Student: What surface of the target does this antibody Fv cover?

Tutor: It covers a patch of strands and loops on the metallopeptidase MepB from Actinomycetes. Aromatic side chains lie there among lysines and arginines, with a few acidic groups.

Student: Here are the sequences.

Target: MRFRSFEQYAAAKDLNCHVAPEEQNSDYQSGIVEISEATWHIRTARTTPTKKGAFVAFWTRNDAGETVPFSPHNVRGGLLVFVEQDEHRGVFTFTAPHLERLGITSGSAAGKRGFRVYPSWCTGLNPQAAATQRAQAPAFSFY

Starting design: VH: QVQLVQSGAEVKKPGASVKVSCKASGYNSDKYELHWVRQAPGQGLEWMGYIDIKAGAAKYNEKFRGKATMTSDTSASTAYMELSSLRSDDTAVYYCARLDLNDFISDYWGQGTTVTVSS VL: DIVMTQSPSTLSASVGDRVTITCKASQDDDALEAWYQQKPGKAPKLLISDASNLESGVPSRFSGSGSGTEFTLTISSLQPDDFATYFCQQIDSDRWTFGQGTKLEIK

This is the structural model for those sequences.
Amino acid sequence: MRFRSFEQYAAAKDLNCHVAPEEQNSDYQSGIVEISEATWHIRTARTTPTKKGAFVAFWTRNDAGETVPFSPHNVRGGLLVFVEQDEHRGVFTFTAPHLERLGITSGSAAGKRGFRVYPSWCTGLNPQAAATQRAQAPAFSFY
Amino acid sequence: QVQLVQSGAEVKKPGASVKVSCKASGYNSDKYELHWVRQAPGQGLEWMGYIDIKAGAAKYNEKFRGKATMTSDTSASTAYMELSSLRSDDTAVYYCARLDLNDFISDYWGQGTTVTVSS
Amino acid sequence: DIVMTQSPSTLSASVGDRVTITCKASQDDDALEAWYQQKPGKAPKLLISDASNLESGVPSRFSGSGSGTEFTLTISSLQPDDFATYFCQQIDSDRWTFGQGTKLEIK
Repeated sequence: MRFRSFEQYAAAKDLNCHVAPEEQNSDYQSGIVEISEATWHIRTARTTPTKKGAFVAFWTRNDAGETVPFSPHNVRGGLLVFVEQDEHRGVFTFTAPHLERLGITSGSAAGKRGFRVYPSWCTGLNPQAAATQRAQAPAFSFY
Repeated sequence: QVQLVQSGAEVKKPGASVKVSCKASGYNSDKYELHWVRQAPGQGLEWMGYIDIKAGAAKYNEKFRGKATMTSDTSASTAYMELSSLRSDDTAVYYCARLDLNDFISDYWGQGTTVTVSS
Repeated sequence: DIVMTQSPSTLSASVGDRVTITCKASQDDDALEAWYQQKPGKAPKLLISDASNLESGVPSRFSGSGSGTEFTLTISSLQPDDFATYFCQQIDSDRWTFGQGTKLEIK
């Protein structure tokens, strides 16, 4: 299933939404979906067995064809990042303002083309990773 | 399989310029960048910047702005780096390396191009 | 500016020893971390990507761990082929930063 994480989430939330594939970041189940009145980007983060958290690529191409971070204007409603680690399943629902506060979208910060997420089940984090987890926590929920 | 093949060694006098090439082969994706890294004799690795081969757009480590000029030929899958106003402290091995933009892994490196600047 | 500090700068060890090389970044940038081995006259060879992913063809005695600002390379039982210079790297969104290197020498 091309969008396995979103489809499991949609079933759990009783959502009837169609995902439009997004060719950028294709290893991350990337797509665009309309939920209620907002358009969301979706990604499933990548995990390694011995490293805390999970990594996600989140970039686009500008009019010149360059690979760049998303901006507050083209990220629409925001980004759903799914994480599946062992028996745990969670989603970060990052709104556009939240992504800007995290420095992910380009604006007052330069933005990032990829970043790491730390679900609530990640423990034993160093102080900086723990601060990142805390900043991300308002978006996090299980599904 | 991916290969990065660089142009051969160069010996230059101070004040000259040199253009190093890096040709990518065996790769048919447009989801990568070519980064340039220098290593002066007995020294560590120093990142110089990168070029998006498809877009022809370069971004520089500020230290090398004005010294290095990065260009590309998309039809040839080749990146170029030109060093201007060479000095003896530009003597180094210059590497190109690929960054895959999907997983952010830099797994392929060119063999290096030795540039020697001496009078 | 992000600074990558490798320790130690030089490490003397014997065949069979367990060695650990540490790299610390000055900031937590969510960057991906890598480790390279370089022998004289050769390009750097990628050993570990994403802090812990062993690259194909790299012996299992090499391992990596860590996240955020601190990560390590461990060689569990040194072999003669392992005497080389090792570099850590952060791969940021649009910037690379290397540690200064660790020269691993025979004792």

How should I read the trials?

Tutor: All structures and binding effects here are predicted by computation, not measured in a laboratory. Each trial is compared with the baseline, the best design so far. Numbering is sequential along each chain and follows no antibody scheme. Binder residues carry the label VH or VL, and the rest belong to the target.

Student: The first trial pairs VL S52I with VL D94E. How does it fare?

Tutor: It is inferior by the score. VL Ser52 in CDR-L2 hydrogen bonds to Thr50, whereas the isoleucine sits against Gln128 and Ala129 in a shifted pose. VL Glu94 finds no lasting partner, VL Leu32 leaves Phe55, and VL Asp50 loses its salt bridge to Arg116. Removing the hydroxyl may unsettle VL, but neither replacement is isolated.

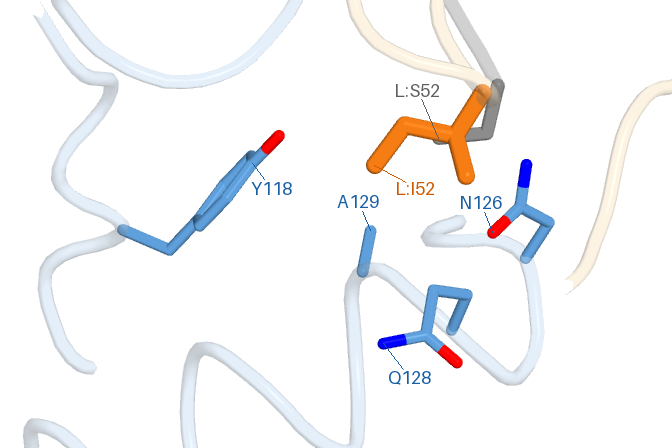
VL S52I near Asn126, Gln128 and Ala129, with the old binder laid onto the new pose, the old side chain gray, the new one orange and target residues blue. These views use one predicted model apiece and draw its polar contacts as dashes; the description keeps to bonds found in a majority of the models.

Student: What about VL N53H?

Tutor: It is level by the score, so the baseline stays. VL Asn53 rests against Thr48, while histidine makes no stable contact, suggesting that this packing contributes little.

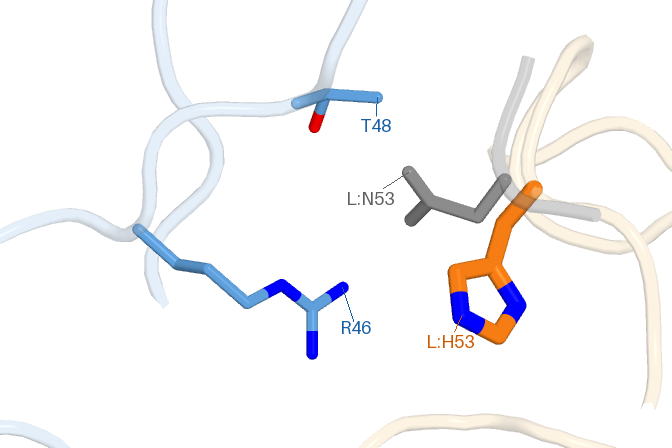
VL N53H with the target's Arg46 and Thr48.

Student: And VH L101W, in CDR-H3?

Tutor: By the score, it is inferior. VH Leu101 packs against Trp59 and Thr67 and makes a backbone hydrogen bond to Trp59. Tryptophan keeps the packing and reaches Arg113, but the bond disappears and VH Phe104 loses Trp59. The bigger ring probably crowds its neighbors.

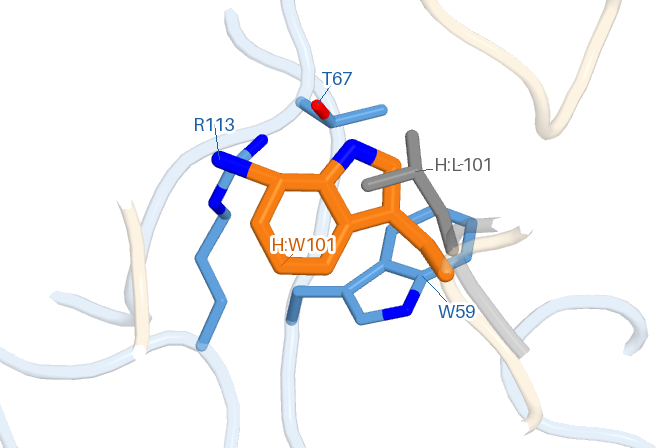
VH L101W with the target's Trp59, Thr67 and Arg113.

Student: What happens with VH N102T plus VL S93E?

Tutor: The pair is inferior by the score. VH Asn102 hydrogen bonds to Asp27 and packs against it, but threonine retains only the backbone bond to Tyr28. In CDR-L3, glutamate keeps just part of the serine's hydrogen bonding with Arg113. Either loss could matter.

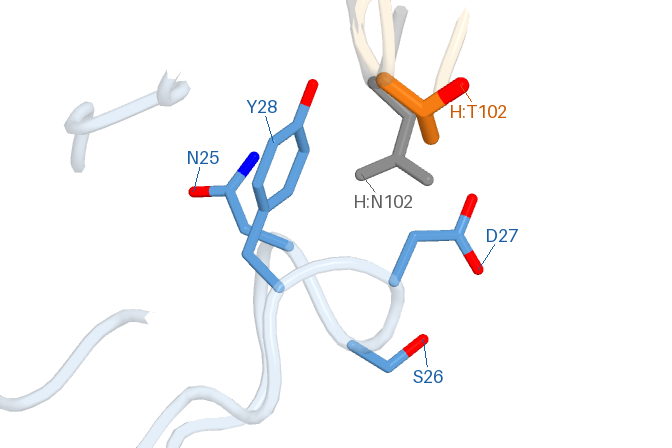
VH N102T beside the target's Asn25, Ser26, Asp27 and Tyr28.

Student: How does VH N102V do alone?

Tutor: It is also inferior by the score. Valine preserves the packing against Asp27 and the backbone bond to Tyr28, but its side chain cannot donate a hydrogen bond. That points to the asparagine's amide as the useful feature beside this polar loop.

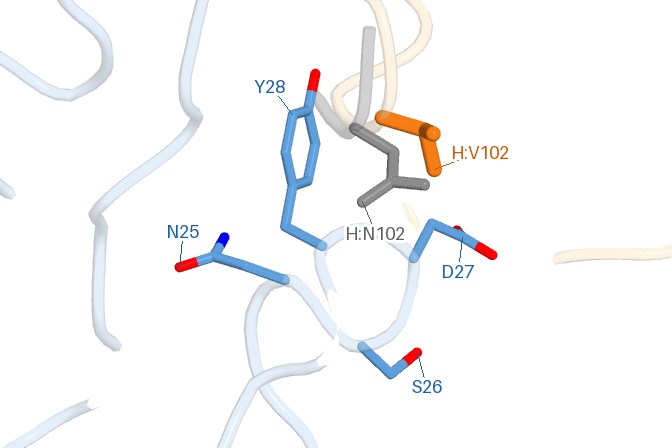
VH N102V beside the target loop from Asn25 to Tyr28.

Student: What comes of VH L101F with VL A51V?

Tutor: This design is inferior by the score. Phenylalanine keeps the leucine's contacts with Trp59 and Thr67, and valine meets Lys51 as alanine does. The contacts do not explain the drop.

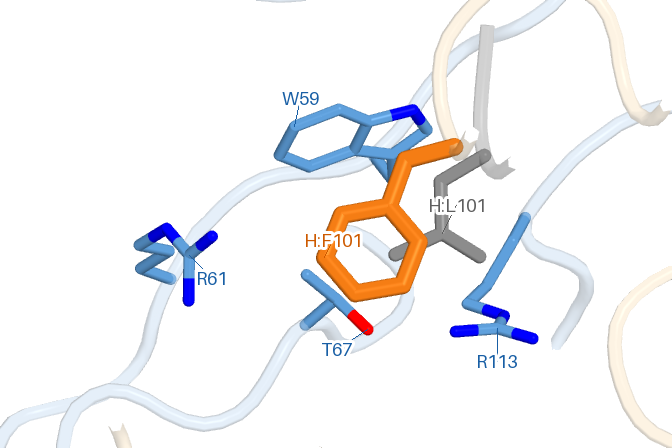
VH L101F with the target's Trp59, Arg61, Thr67 and Arg113.

Student: And VH D30T, in CDR-H1?

Tutor: By the score, it is about even, and it is not kept. Aspartate only grazes Arg61, while threonine bonds to it through the backbone, with no evident benefit.

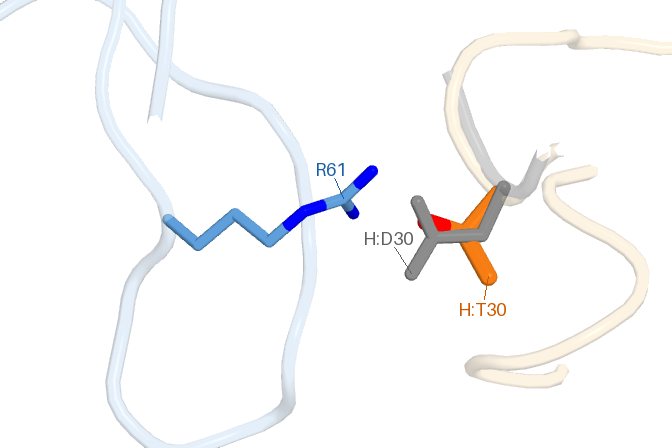
VH D30T near the target's Arg61.

Student: What does VH A57S do?

Tutor: It is level by the score, so alanine stays. This CDR-H2 position lies against Glu66, and serine adds a hydrogen bond to it. Such a bond may do little more than replace one with water.

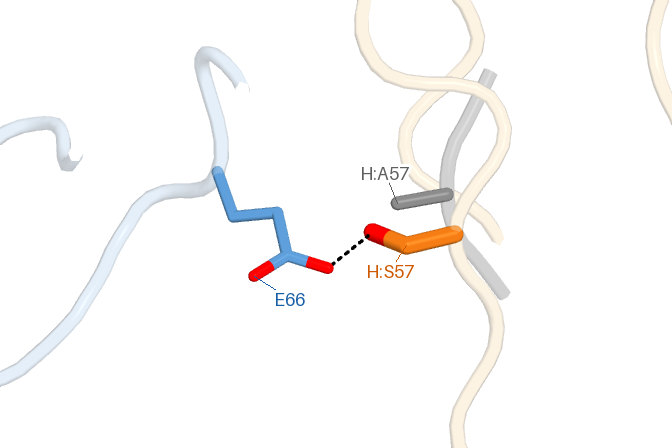
VH A57S beside the target's Glu66.

Student: How about VH E33W together with VH F104I?

Tutor: That is far inferior by the score. In the baseline, VH Glu33 forms a salt bridge with Arg113, and VH Phe104 nestles against Phe55, Trp59 and Arg113. The variant cannot be placed reliably, so its contacts are unknown. Losing both the charge and the phenyl ring plausibly removes an anchor, though their shares cannot be separated.

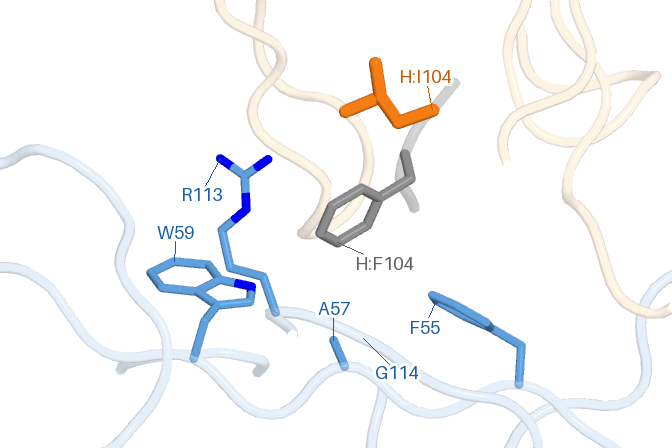
VH F104I with the target's Phe55, Trp59 and Arg113.

Student: What about VH K31L with VL D94F?

Tutor: The pair is superior by the score and becomes the baseline. VH Lys31 only brushes Glu23 and Ser26, whereas leucine packs against Trp59. VL Asp94 hardly reaches Arg113, whereas phenylalanine lies against both Pro69 and Arg113. An arginine offers a flat face and a hydrocarbon stem as well as a charge, so a ring can suit it. Added nonpolar contact is a likely reason, but the credit belongs to the pair.

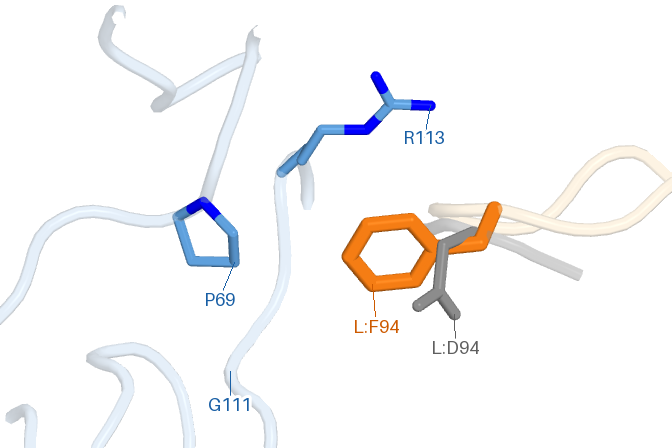
VL D94F with the target's Pro69, Gly111 and Arg113.

Student: From that baseline, how does VL S93D fare?

Tutor: It is far inferior by the score. Serine packs against Arg113 and forms hydrogen bonds involving both backbones. Aspartate trades these for a salt bridge to the same residue, the pose moves, and CDR-L2 loses bonds to Thr48 and Thr50. A close backbone fit seems to matter more here than opposite charges.

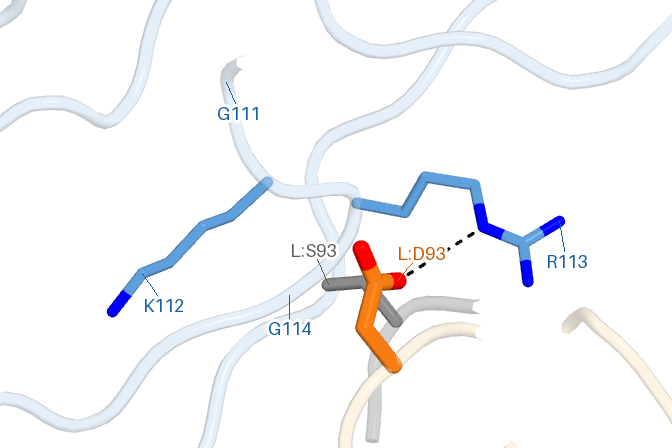
VL S93D beside the target's Lys112, Arg113 and Gly114.

Student: And VH A57S in this background?

Tutor: Again it is level by the score and is left behind. Serine adds the same hydrogen bond to Glu66, and contacts elsewhere rearrange without a net gain.

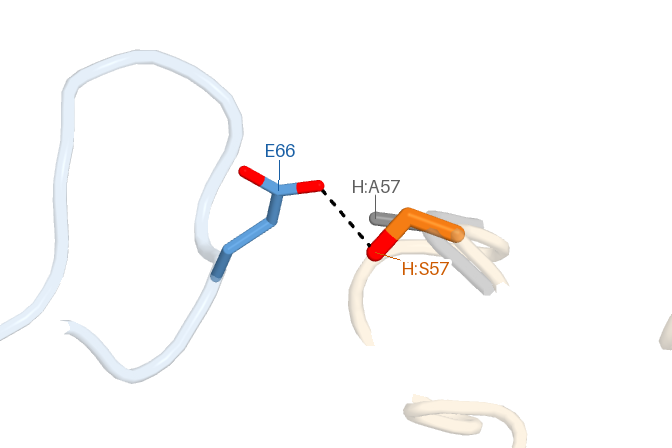
VH A57S with the target's Glu66.

Student: What does VH D52K do?

Tutor: By the score, it is inferior. VH Asp52 in CDR-H2 forms a salt bridge with Arg61. Lysine finds hydrogen bonds to Thr67 and the backbone of Gly65, but puts a positive charge beside the arginine. The repulsion probably outweighs those bonds.

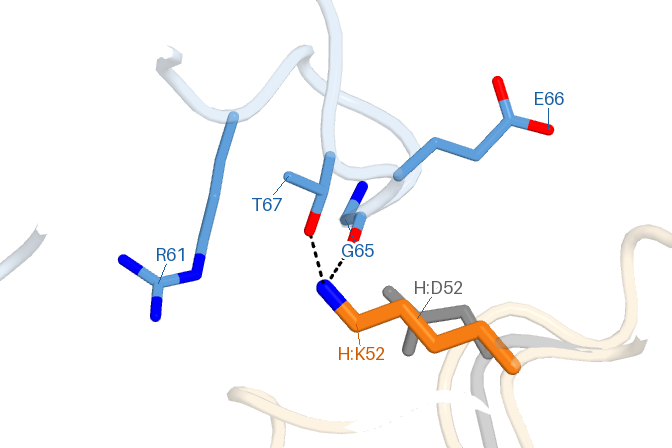
VH D52K with the target's Arg61, Gly65 and Thr67.

Student: What about VH N102T combined with VL L32D?

Tutor: The combination is far inferior by the score. Threonine gives up the asparagine's bonds to Ser26 and Asp27, making only a backbone bond to Tyr28. VL Leu32 in CDR-L1 covers Phe55, while aspartate holds no steady contact, and the binder shifts. A carboxylate is a poor partner for an aromatic face, so both replacements may contribute.

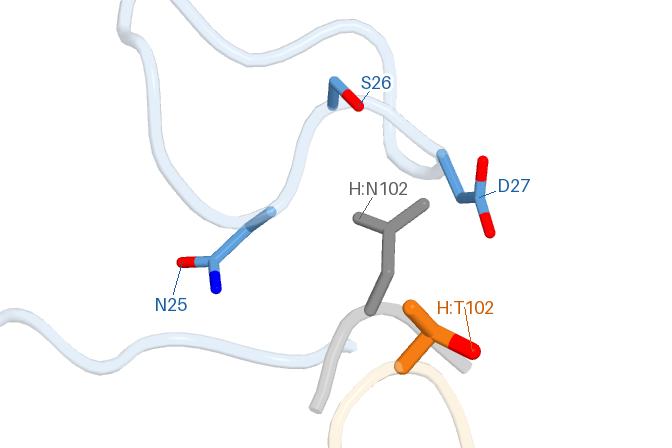
VH N102T with the target's Asn25, Ser26 and Asp27.

Student: How does VH S29F turn out?

Tutor: It is superior by the score and is carried forward. Neither side chain keeps contact with the target, so direct contacts do not explain it. Elsewhere, VH Asp52 gains contacts with Glu66 and Thr67, and VH Asn102 regains Tyr28, while some other contacts vanish. The ring might settle CDR-H1 within the antibody, but that is conjecture.

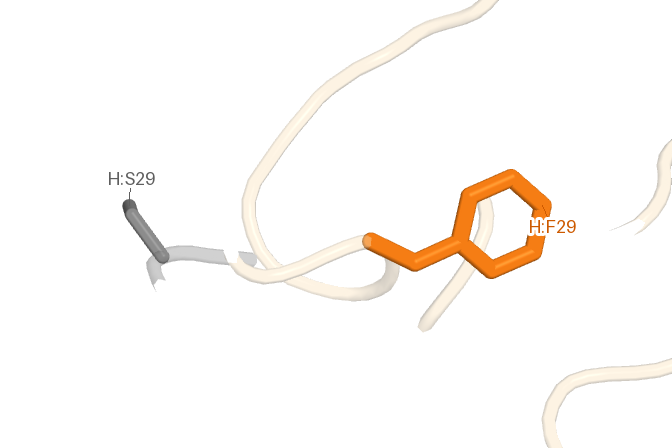
VH S29F with the old binder laid onto the new pose and no target residue close enough to draw.

Student: And VL D28T with VL N53D?

Tutor: That design is far inferior by the score. VL Asp28 hydrogen bonds to Asn126 and, through its backbone, to Gln128, while threonine scarcely meets Gln128. Nearby, VL Asp30 loses Phe115 and Arg116. VL position 53 only skims the target either way. A loosened CDR-L1 is a plausible cause, though the new charge in CDR-L2 cannot be excluded.

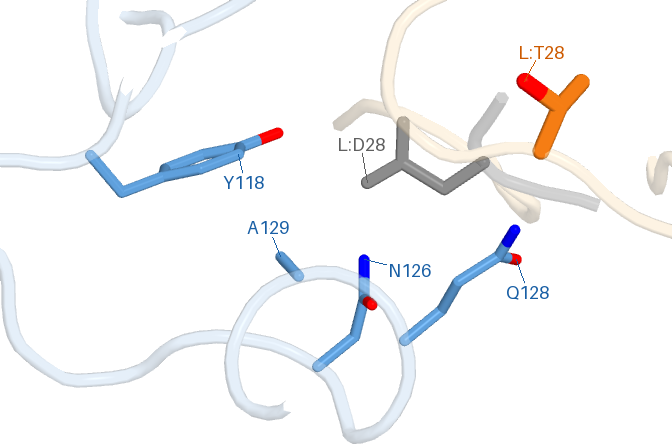
VL D28T with the target's Tyr118, Asn126, Gln128 and Ala129.

Student: What happens with VH D103Q?

Tutor: It is superior by the score and becomes the baseline. VH Asp103 in CDR-H3 makes only a backbone hydrogen bond to Arg46, and in some earlier models its charge sits close to Asp27. Glutamine keeps that bond and adds side-chain bonds to Asp27 and Arg46. A neutral amide both donates and accepts, which likely suits a spot between opposite charges.

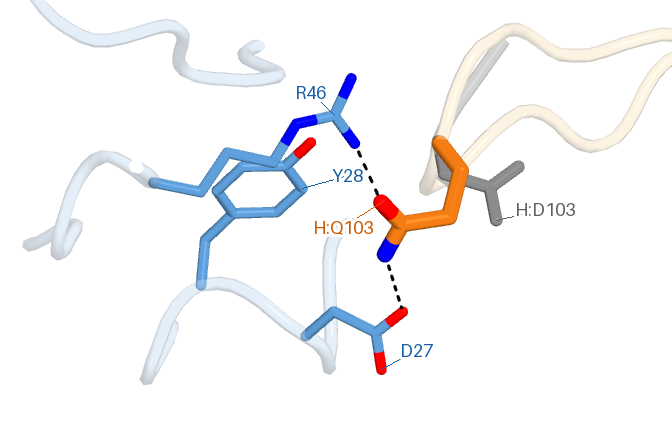
VH D103Q with the target's Asp27, Tyr28 and Arg46.

Student: Which design is best overall?

Tutor: The one carrying VH S29F, VH K31L, VH D103Q and VL D94F. It is far superior to the start by the score, and its interface is predicted with confidence.

Final design: VH: QVQLVQSGAEVKKPGASVKVSCKASGYNFDLYELHWVRQAPGQGLEWMGYIDIKAGAAKYNEKFRGKATMTSDTSASTAYMELSSLRSDDTAVYYCARLDLNQFISDYWGQGTTVTVSS VL: DIVMTQSPSTLSASVGDRVTITCKASQDDDALEAWYQQKPGKAPKLLISDASNLESGVPSRFSGSGSGTEFTLTISSLQPDDFATYFCQQIDSFRWTFGQGTKLEIK

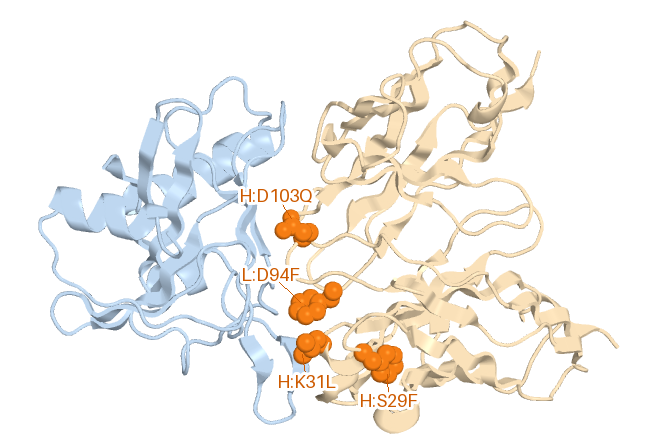
The whole final complex, with the target pale blue, the binder pale orange and side chains that differ from the start as orange spheres.

Student: So what does this target want from a binder?

Tutor: The predictions favor a fitted nonpolar center: VH Phe104 against Phe55, Trp59 and Arg113, VH Leu101 against Trp59 and Thr67, VL Leu32 on Phe55, and VL Phe94 on Pro69 and Arg113. They also favor VH Phe29, apparently indirectly, and VH Leu31 as a companion of VL Phe94.

Around that center, they favor amides at VH positions 102 and 103 for the Asp27 region, and a small serine at VL position 93 for the Arg113 backbone. The best design also retains acids facing basic residues, with VH Glu33 at Arg113 and VL Glu33 and VL Asp50 at Lys51, along with VH Asp52 and the polar contacts of VL Asp28 and VL Ser52.

They argue against tryptophan at VH position 101, losing the amide at VH position 102, and a positive charge at VH position 52 near Arg61. Acids fare poorly at VL position 93 and, in a paired trial, at VL position 32. Although this surface is rich in positive charge, the predictions favor a negative side chain only where it preserves packing and backbone hydrogen bonds.